Target: uncharacterized protein UU063 from Ureaplasma parvum serovar 3.

Target sequence: MSKKIKIYLAGPLFTLAEINDRKQQASLIRKTFKDELPNYELDLFNPIEVNDELGANAHKPNIFFYESDIKFIDQTDIAIIDIDNTDDGTMAEMGYFVALQKHVKPTLKIYILNTDWRVHKHRNEVLNKFLDGMILSHCQYFTNFTDLLNHLLIELKK

Starting minibinder, 79 residues: GIEAEIRRLIEEIMALVAELLERLAGSENYIDQRNRKGVRLAEKNAADYERYLALGFDPEEIRLQAQLYLASLRHIRAQ

The two are predicted to dock like this:
């Protein structure tokens, strides 16, 4: 019997490196579920994959992108959020997920990935005090994707 | 040395930023809007590199970041 799980993959999508990171992360998640978690039916939402399909529809109003994402966000079981460069859309999604977890869906897991080169020595240059407090209070924090993925495996195999 | 290289990279980044912001100004196309934000991200990060050098950040890490943003800007320009 297959368990269904919805994962939302968030992060900035503006540079080539950011776009490639999101695609690689999605690929690794799918491979991990196929290889290590065959009892789960994965539904992975990766906005860059959706938005690339929309490229020919370049004149969509901003509310279309919000509405497209929010339908999945409201049903998310695990949010994986790359907070590099504190992208405003990504930070808004993080705040929404925290509120959703706190007030509606306490089982929602929020995994934060911070790969910012400054974080090891200069954390205060990277993270706003409120954002850091939110992460410490409500999220699991990682500085590399491999550790995040291993944690996900451990949690889902319990 | 490496600080002079970083300053040359900053100059190159800012020149491309100016060029690309002008080319992308006012467009409502989804791809152009995404690219404009990428250009402003490169601008925002590069504007701090001199300050980071003064604060003792690792110059090799600054150079790498500058090179990554420059590659991103060149990719956008080529579109």
């Amino acid at each position: 019997m297959s368990k269904k799980i919805k994962i939302y993959l968030a992060g900035p999508l503006f540079t080539l490196a950011e776009i490639n990171d999101r695609k690689q992360q999605a690929s690794l998640i799918r491979k991990t579920f196929k290889d290590e978690l065959p009892n789960y039916e994965l539904d992975l939402f990766n906005p860059i994959e959706v938005n690339d399909e929309l490229g020919a529809n370049a004149h969509k109003p901003n509310i279309f992108f919000y509405e497209s994402d929010i339908k999945f966000i409201d049903q998310t079981d695990i949010a994986i959020i790359d907070i590099d460069n504190t992208d405003d859309g990504t930070m808004a999604e993080m705040g929404y997920f925290v509120a959703l977890q706190k007030h509606v869906k306490p089982t929602l897991k929020i995994y934060i990935l911070n790969t910012d080169w400054r974080v090891h020595k200069h954390r205060n240059e990277v993270l706003n005090k409120f954002l850091d407090g939110m992460i410490l209070s409500h999220c699991q924090y990682f500085t590399n994707f491999t550790d995040l993925l291993n944690h996900l495996l451990i949690e889902l195999k319990k | 040395g490496i600080e002079a290289e970083i300053r040359r990279l900053i100059e190159e980044i800012m020149a491309l930023v100016a060029e690309l912001l002008e080319r992308l100004a006012g467009s409502e196309n989804y791809i152009d809007q995404r690219n404009r934000k990428g250009v402003r991200l490169a601008e925002k990060n590069a504007a701090d590199y001199e300050r980071y050098l003064a604060l003792g950040f690792d110059p090799e890490e600054i150079r790498l970041q500058a090179q990554l943003y420059l590659a991103s800007l060149r990719h956008i320009r080529a579109q």

Nothing here is measured in a lab: every structure and every outcome is a computed prediction.

## Design 1: Y30P/N45L

In helix 2 of the starting template, Tyr30 touches target Asn51, Ala58 and Phe65, and Asn45 hydrogen-bonds to target Asn85. What happens to predicted binding with Y30P/N45L is that it goes down. The binder cannot be placed reliably, and the template stays. Proline may disturb the helix backbone, and leucine cannot form asparagine's hydrogen bond, so either could be responsible.

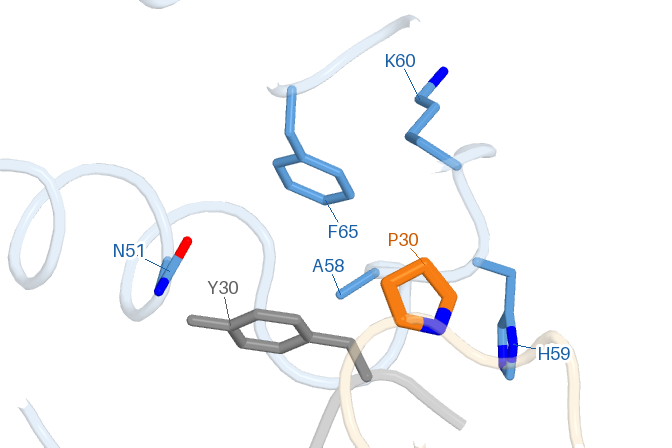
Y30P near target Asn51, Ala58 and Phe65, with the old side chain gray, the new one orange and target residues blue. Throughout, dashed lines are the polar contacts of just the one model drawn; the text counts only contacts that most of the models share.

## Design 2: K37Q/F57Y

Binder Lys37 rests on target Phe14 and forms salt bridges with Asp87 and Asp88. Phe57, in a binder loop, lies against target Trp117, Arg118, His122 and Glu125. The K37Q/F57Y variant is predicted to bind about the same, and is not kept. Gln37 retains only Phe14, while Tyr57 retains all but Glu125. The lost salt bridges seem dispensable here, unless the edits offset each other.

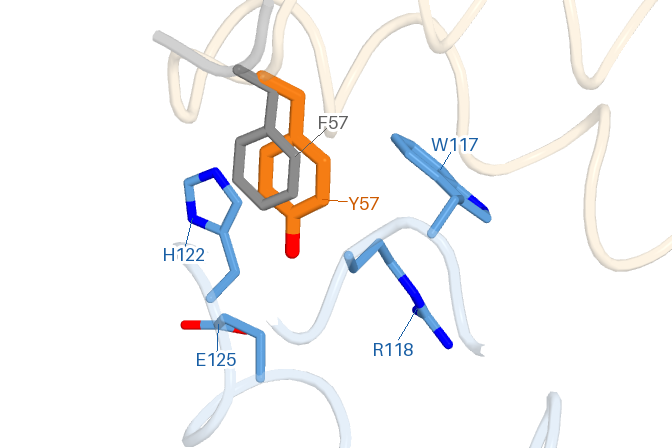
F57Y beside target Trp117, Arg118, His122 and Glu125.

## Design 3: F57Y/S72D

Here F57Y/S72D is examined, pairing the same loop edit with one at Ser72, which touches target Thr15 from helix 3. Predicted binding is enhanced, and this becomes the template. Tyr57 sits as in design 2. Asp72 contacts target Thr15 and Leu16 and hydrogen-bonds to the Leu16 backbone. A short carboxylate suits an exposed backbone NH at the start of a helix, making S72D the likelier contributor, though it is not tested alone.

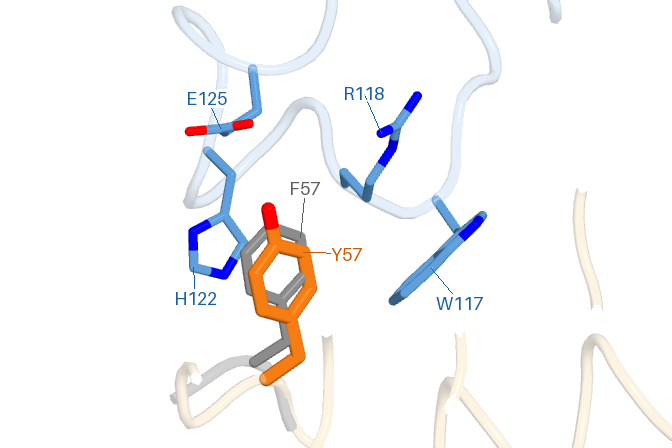
F57Y with target Trp117, Arg118, His122 and Glu125.

## Design 4: N29D/G38V

In this template, loop residue Asn29 hydrogen-bonds to the backbone of target Ala56, and Gly38 in helix 2 only grazes target Phe14 and Thr15. The N29D/G38V variant is a keeper, predicted to bind better, and becomes the template.

Val38 settles against Phe14 and Thr15, while Asp29 has no lasting contact. Binder Tyr30 shifts from target Asn51 to Glu53, and binder Arg34 trades a salt bridge with target Asp52 for a hydrogen bond to the Leu13 backbone. Valine plausibly fills a gap beside the aromatic ring, but the edits' effects cannot be separated.

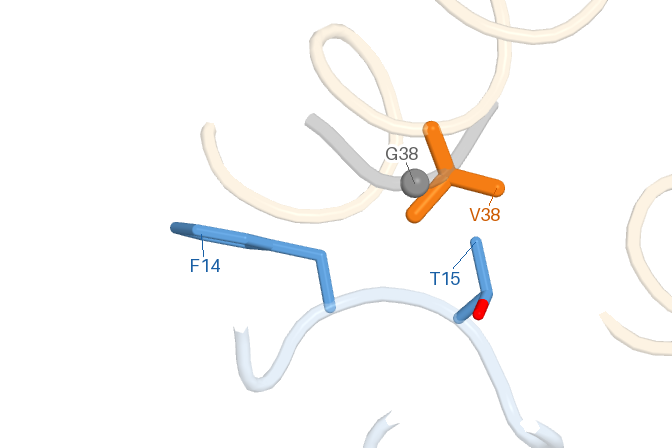
G38V beside target Phe14 and Thr15.

## Design 5: Q65A/H75R

On binder helix 3, Gln65 leans on target Trp117 and His75 on target Leu16. Model output for Q65A/H75R: essentially unaltered binding, so the template stays. Ala65 hardly reaches Trp117, Arg75 still meets Leu16, and the backbone of binder Asp58 gains a hydrogen bond to target His122. Neither original side chain appears essential, although small gains and losses may cancel.

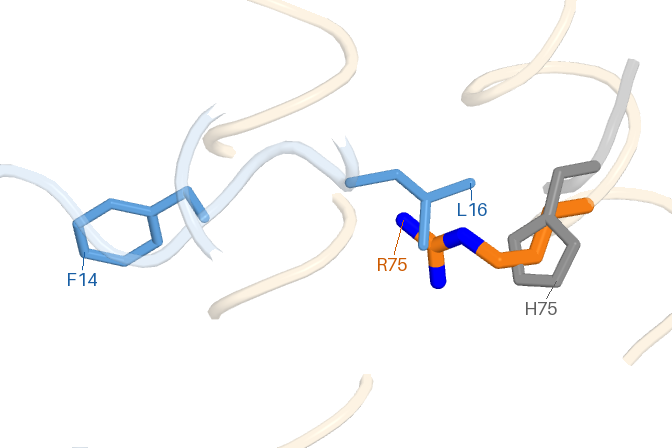
H75R near target Phe14 and Leu16.

## Design 6: R51T/D72I

Binder Arg51, in helix 2, just brushes target Glu125, while Asp72 holds the backbone of target Leu16. Change: R51T/D72I. Predicted verdict: strongly destabilizing for binding, and not kept. No dependable bound arrangement emerges. Isoleucine's side chain cannot accept a hydrogen bond, a likelier cause than losing the marginal Arg51 contact, though threonine could also weaken helix 2.

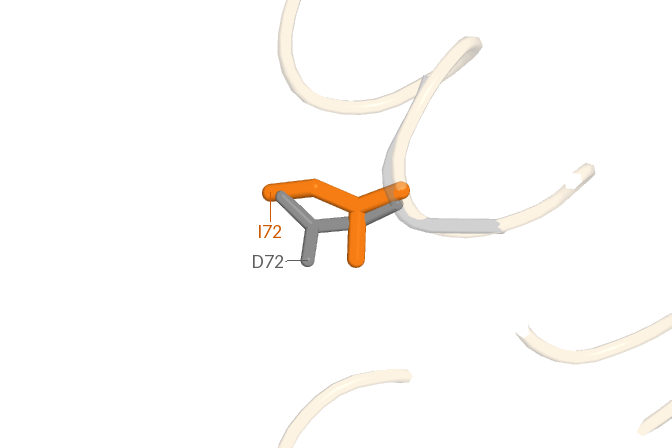
D72I, with the old binder overlaid on the new pose and no target residue near enough to draw.

## Design 7: Y30R

Binder Tyr30 now lies against target Glu53 and hydrogen-bonds to it. With Y30R, predicted binding goes up, and the edit joins the template. Arg30 hydrogen-bonds to target Asn62 and the backbones of Ala58 and Lys60, and rests against Ala58 and Phe65. As the sole edit, it earns the credit. Its long, flexible side chain probably brings several hydrogen-bond donors to this target loop, where tyrosine offers one hydroxyl.

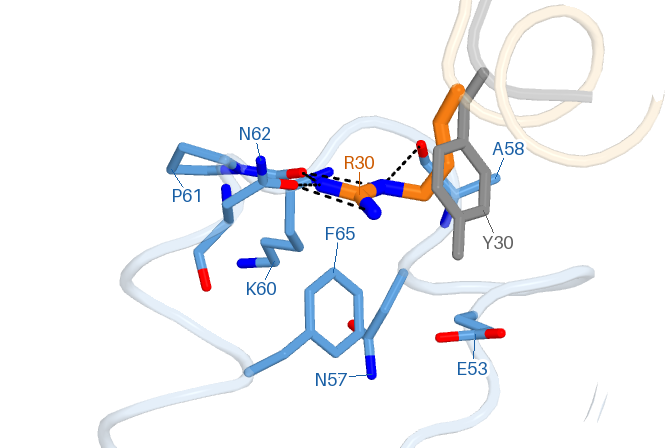
Y30R among target Glu53, Ala58, Lys60, Asn62 and Phe65.

## Design 8: R30Y/D72E

Binder Arg30 bonds to target Ala58, Lys60 and Asn62, and Asp72 to target Leu16. For the R30Y/D72E variant, the modelled interface binds far worse, and the template stays. Tyr30 touches only Ala58, and binder Lys37 loses both salt bridges. Glu72 still reaches the target backbone, at Leu16 and Ala17. Undoing design 7 probably explains part of the loss; the longer acid may also shift the binder.

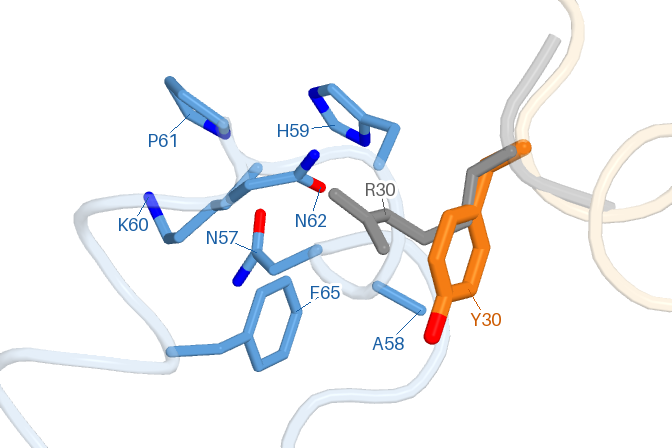
R30Y near target Ala58, Lys60, Asn62 and Phe65.

## Design 9: R34I/D72S

Here R34I/D72S is examined. From helix 2, Arg34 hydrogen-bonds to the backbones of target Leu13 and Phe14, touches Phe14 and Leu54, and pairs with Glu53. Binder Asp72 sits on target Thr15 and Leu16. Predicted binding is greatly diminished, and neither edit is kept. The binder's placement becomes uncertain. Isoleucine offers none of arginine's polar bonds and serine restores the starting residue, so two anchors may weaken at once.

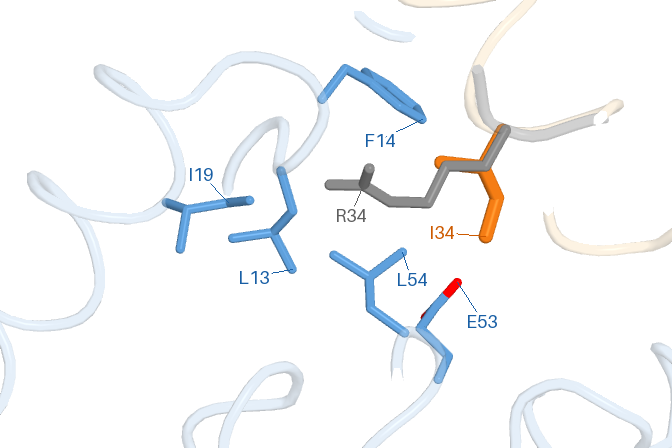
R34I near target Leu13, Phe14, Glu53 and Leu54.

## Design 10: Y57E/Q65V

Binder Tyr57 covers target Trp117, Arg118 and His122, and binder Gln65 also meets Trp117. The Y57E/Q65V variant is one to drop, expected to bind worse. Glu57 leaves Trp117 and Arg118, touching target Lys121 and hydrogen-bonding to His122, while Val65 stays on Trp117. Binder Tyr52 loses its hydrogen bond to Arg118. The cost could come from lost aromatic packing, from valine's poor fit to a helix, or both.

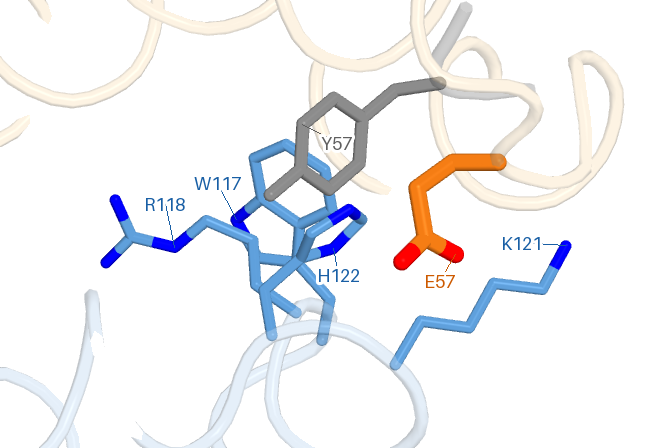
Y57E beside target Trp117, Arg118, Lys121 and His122.

## Design 11: V38N/Y52E

In helix 2, Val38 contacts target Phe14, while Tyr52 lies on target Trp117 and Arg118 and hydrogen-bonds to the latter. Model output for V38N/Y52E: severely impaired binding, leaving the template unchanged. The complex is too uncertain to read contacts from. Both edits put strongly polar groups where the binder meets aromatic rings, which probably spoils packing at one or both patches.

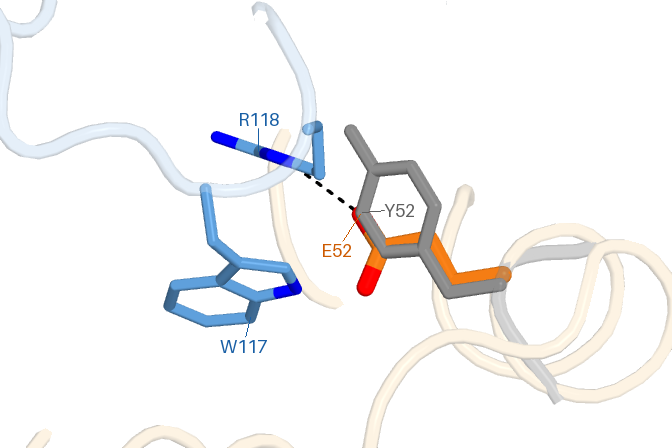
Y52E near target Trp117 and Arg118, with the old binder overlaid on the new pose.

## Design 12: D58E/Q65V

Binder loop residue Asp58 has no consistent target partner, and Gln65 touches target Trp117. Change: D58E/Q65V. Predicted verdict: destabilizing for binding, and not kept. Glu58 also lacks a partner, Val65 keeps Trp117, and polar contacts appear elsewhere, so the contacts do not explain the loss. Q65V is shared with design 10, whereas helix-friendly alanine is tolerated in design 5. A beta-branched residue may strain helix 3, though no design isolates it.

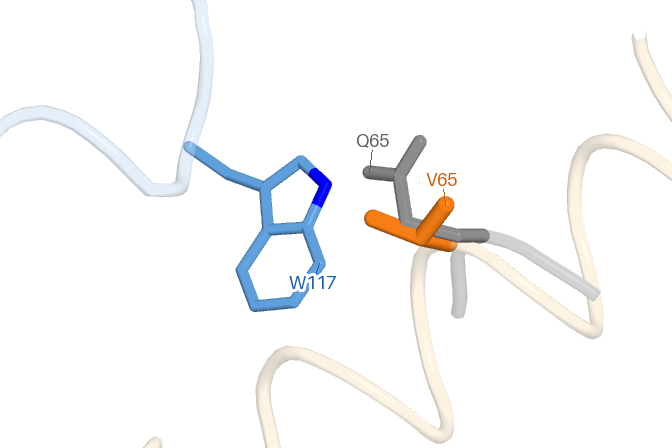
Q65V beside target Trp117.

## Design 13: R30S/Y52W

Binder Arg30 engages target Ala58, Lys60, Asn62 and Phe65, and Tyr52 engages target Trp117 and Arg118. With R30S/Y52W, predicted binding goes down sharply, and the template stays. Ser30 reaches only Ala58. Trp52 keeps the packing but lacks the Arg118 hydrogen bond. Binder Lys37 loses its salt bridges, and binder Gln65 leaves Trp117. Serine is probably too short to replace arginine, and the bulkier ring may add to the cost.

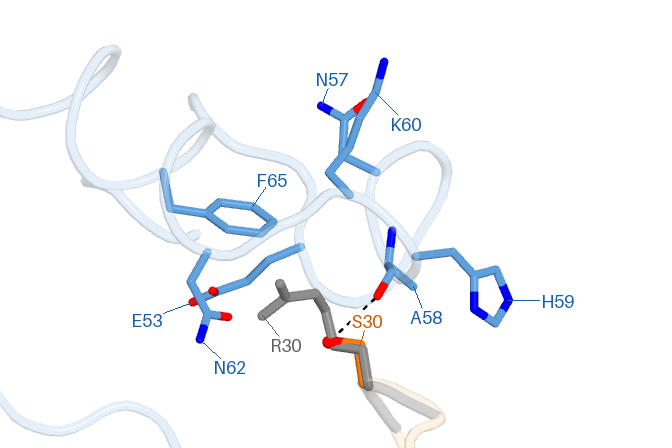
R30S near target Ala58, Lys60, Asn62 and Phe65.

## Design 14: N45L/D72N

Binder Asn45 now only skims target Asn85, and Asp72 contacts target Thr15 and Leu16. The N45L/D72N variant is predicted to bind far worse, and is discarded. Leu45 grazes target Trp117, and Asn72 keeps aspartate's contacts, including the backbone hydrogen bond. Binder Lys44 comes close to the like-charged target Arg118. That repulsion or the missing charge at position 72 may matter, but the contacts do not clearly explain so large a loss.

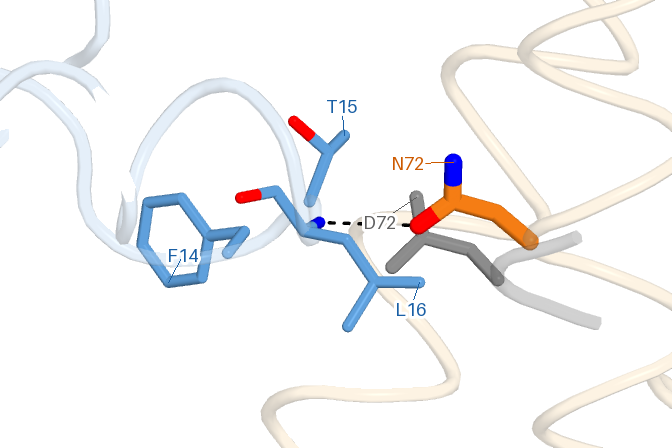
D72N near target Phe14, Thr15 and Leu16.

## Final design

The best overall is design 7, carrying N29D/Y30R/G38V/F57Y/S72D. It is predicted to bind far better than the start, with moderate confidence in the modelled interface.

Final sequence: GIEAEIRRLIEEIMALVAELLERLAGSEDRIDQRNRKVVRLAEKNAADYERYLALGYDPEEIRLQAQLYLADLRHIRAQ

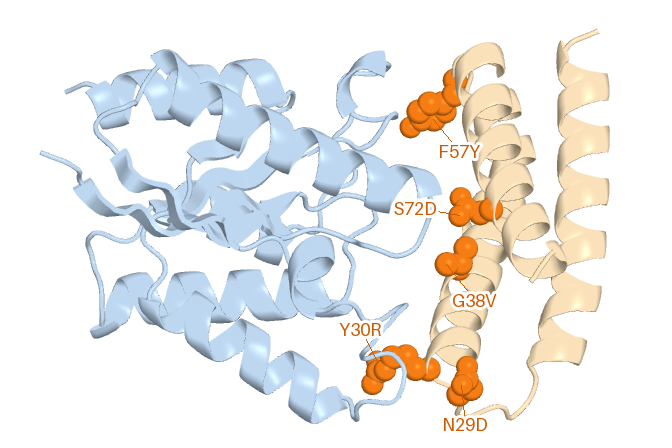
The final complex, with the target pale blue, the binder pale orange and side chains that differ from the start as orange spheres.

## What the target wants

The predictions favor polar side chains that reach the target's exposed backbone. Arginine at binder position 30, bonding to target Ala58 and Lys60, is the only preference shown by a single edit. Paired edits support Arg34 against target Leu13, Phe14 and Glu53, and Asp72 against target Leu16. Every design replacing Asp72 fares far worse, even with glutamate or asparagine, though each carries a second edit.

They also favor covering the target's aromatic rings: a small hydrophobic residue such as Val38 on target Phe14, and aromatics such as Tyr52 and Tyr57 on target Trp117 and neighboring Arg118. Binder positions 37 and 75 appear more tolerant.

Judging from paired edits, the predictions argue against proline or serine at binder position 30, isoleucine at 34, asparagine at 38, leucine at 45, glutamate at 52 or 57, and valine at 65.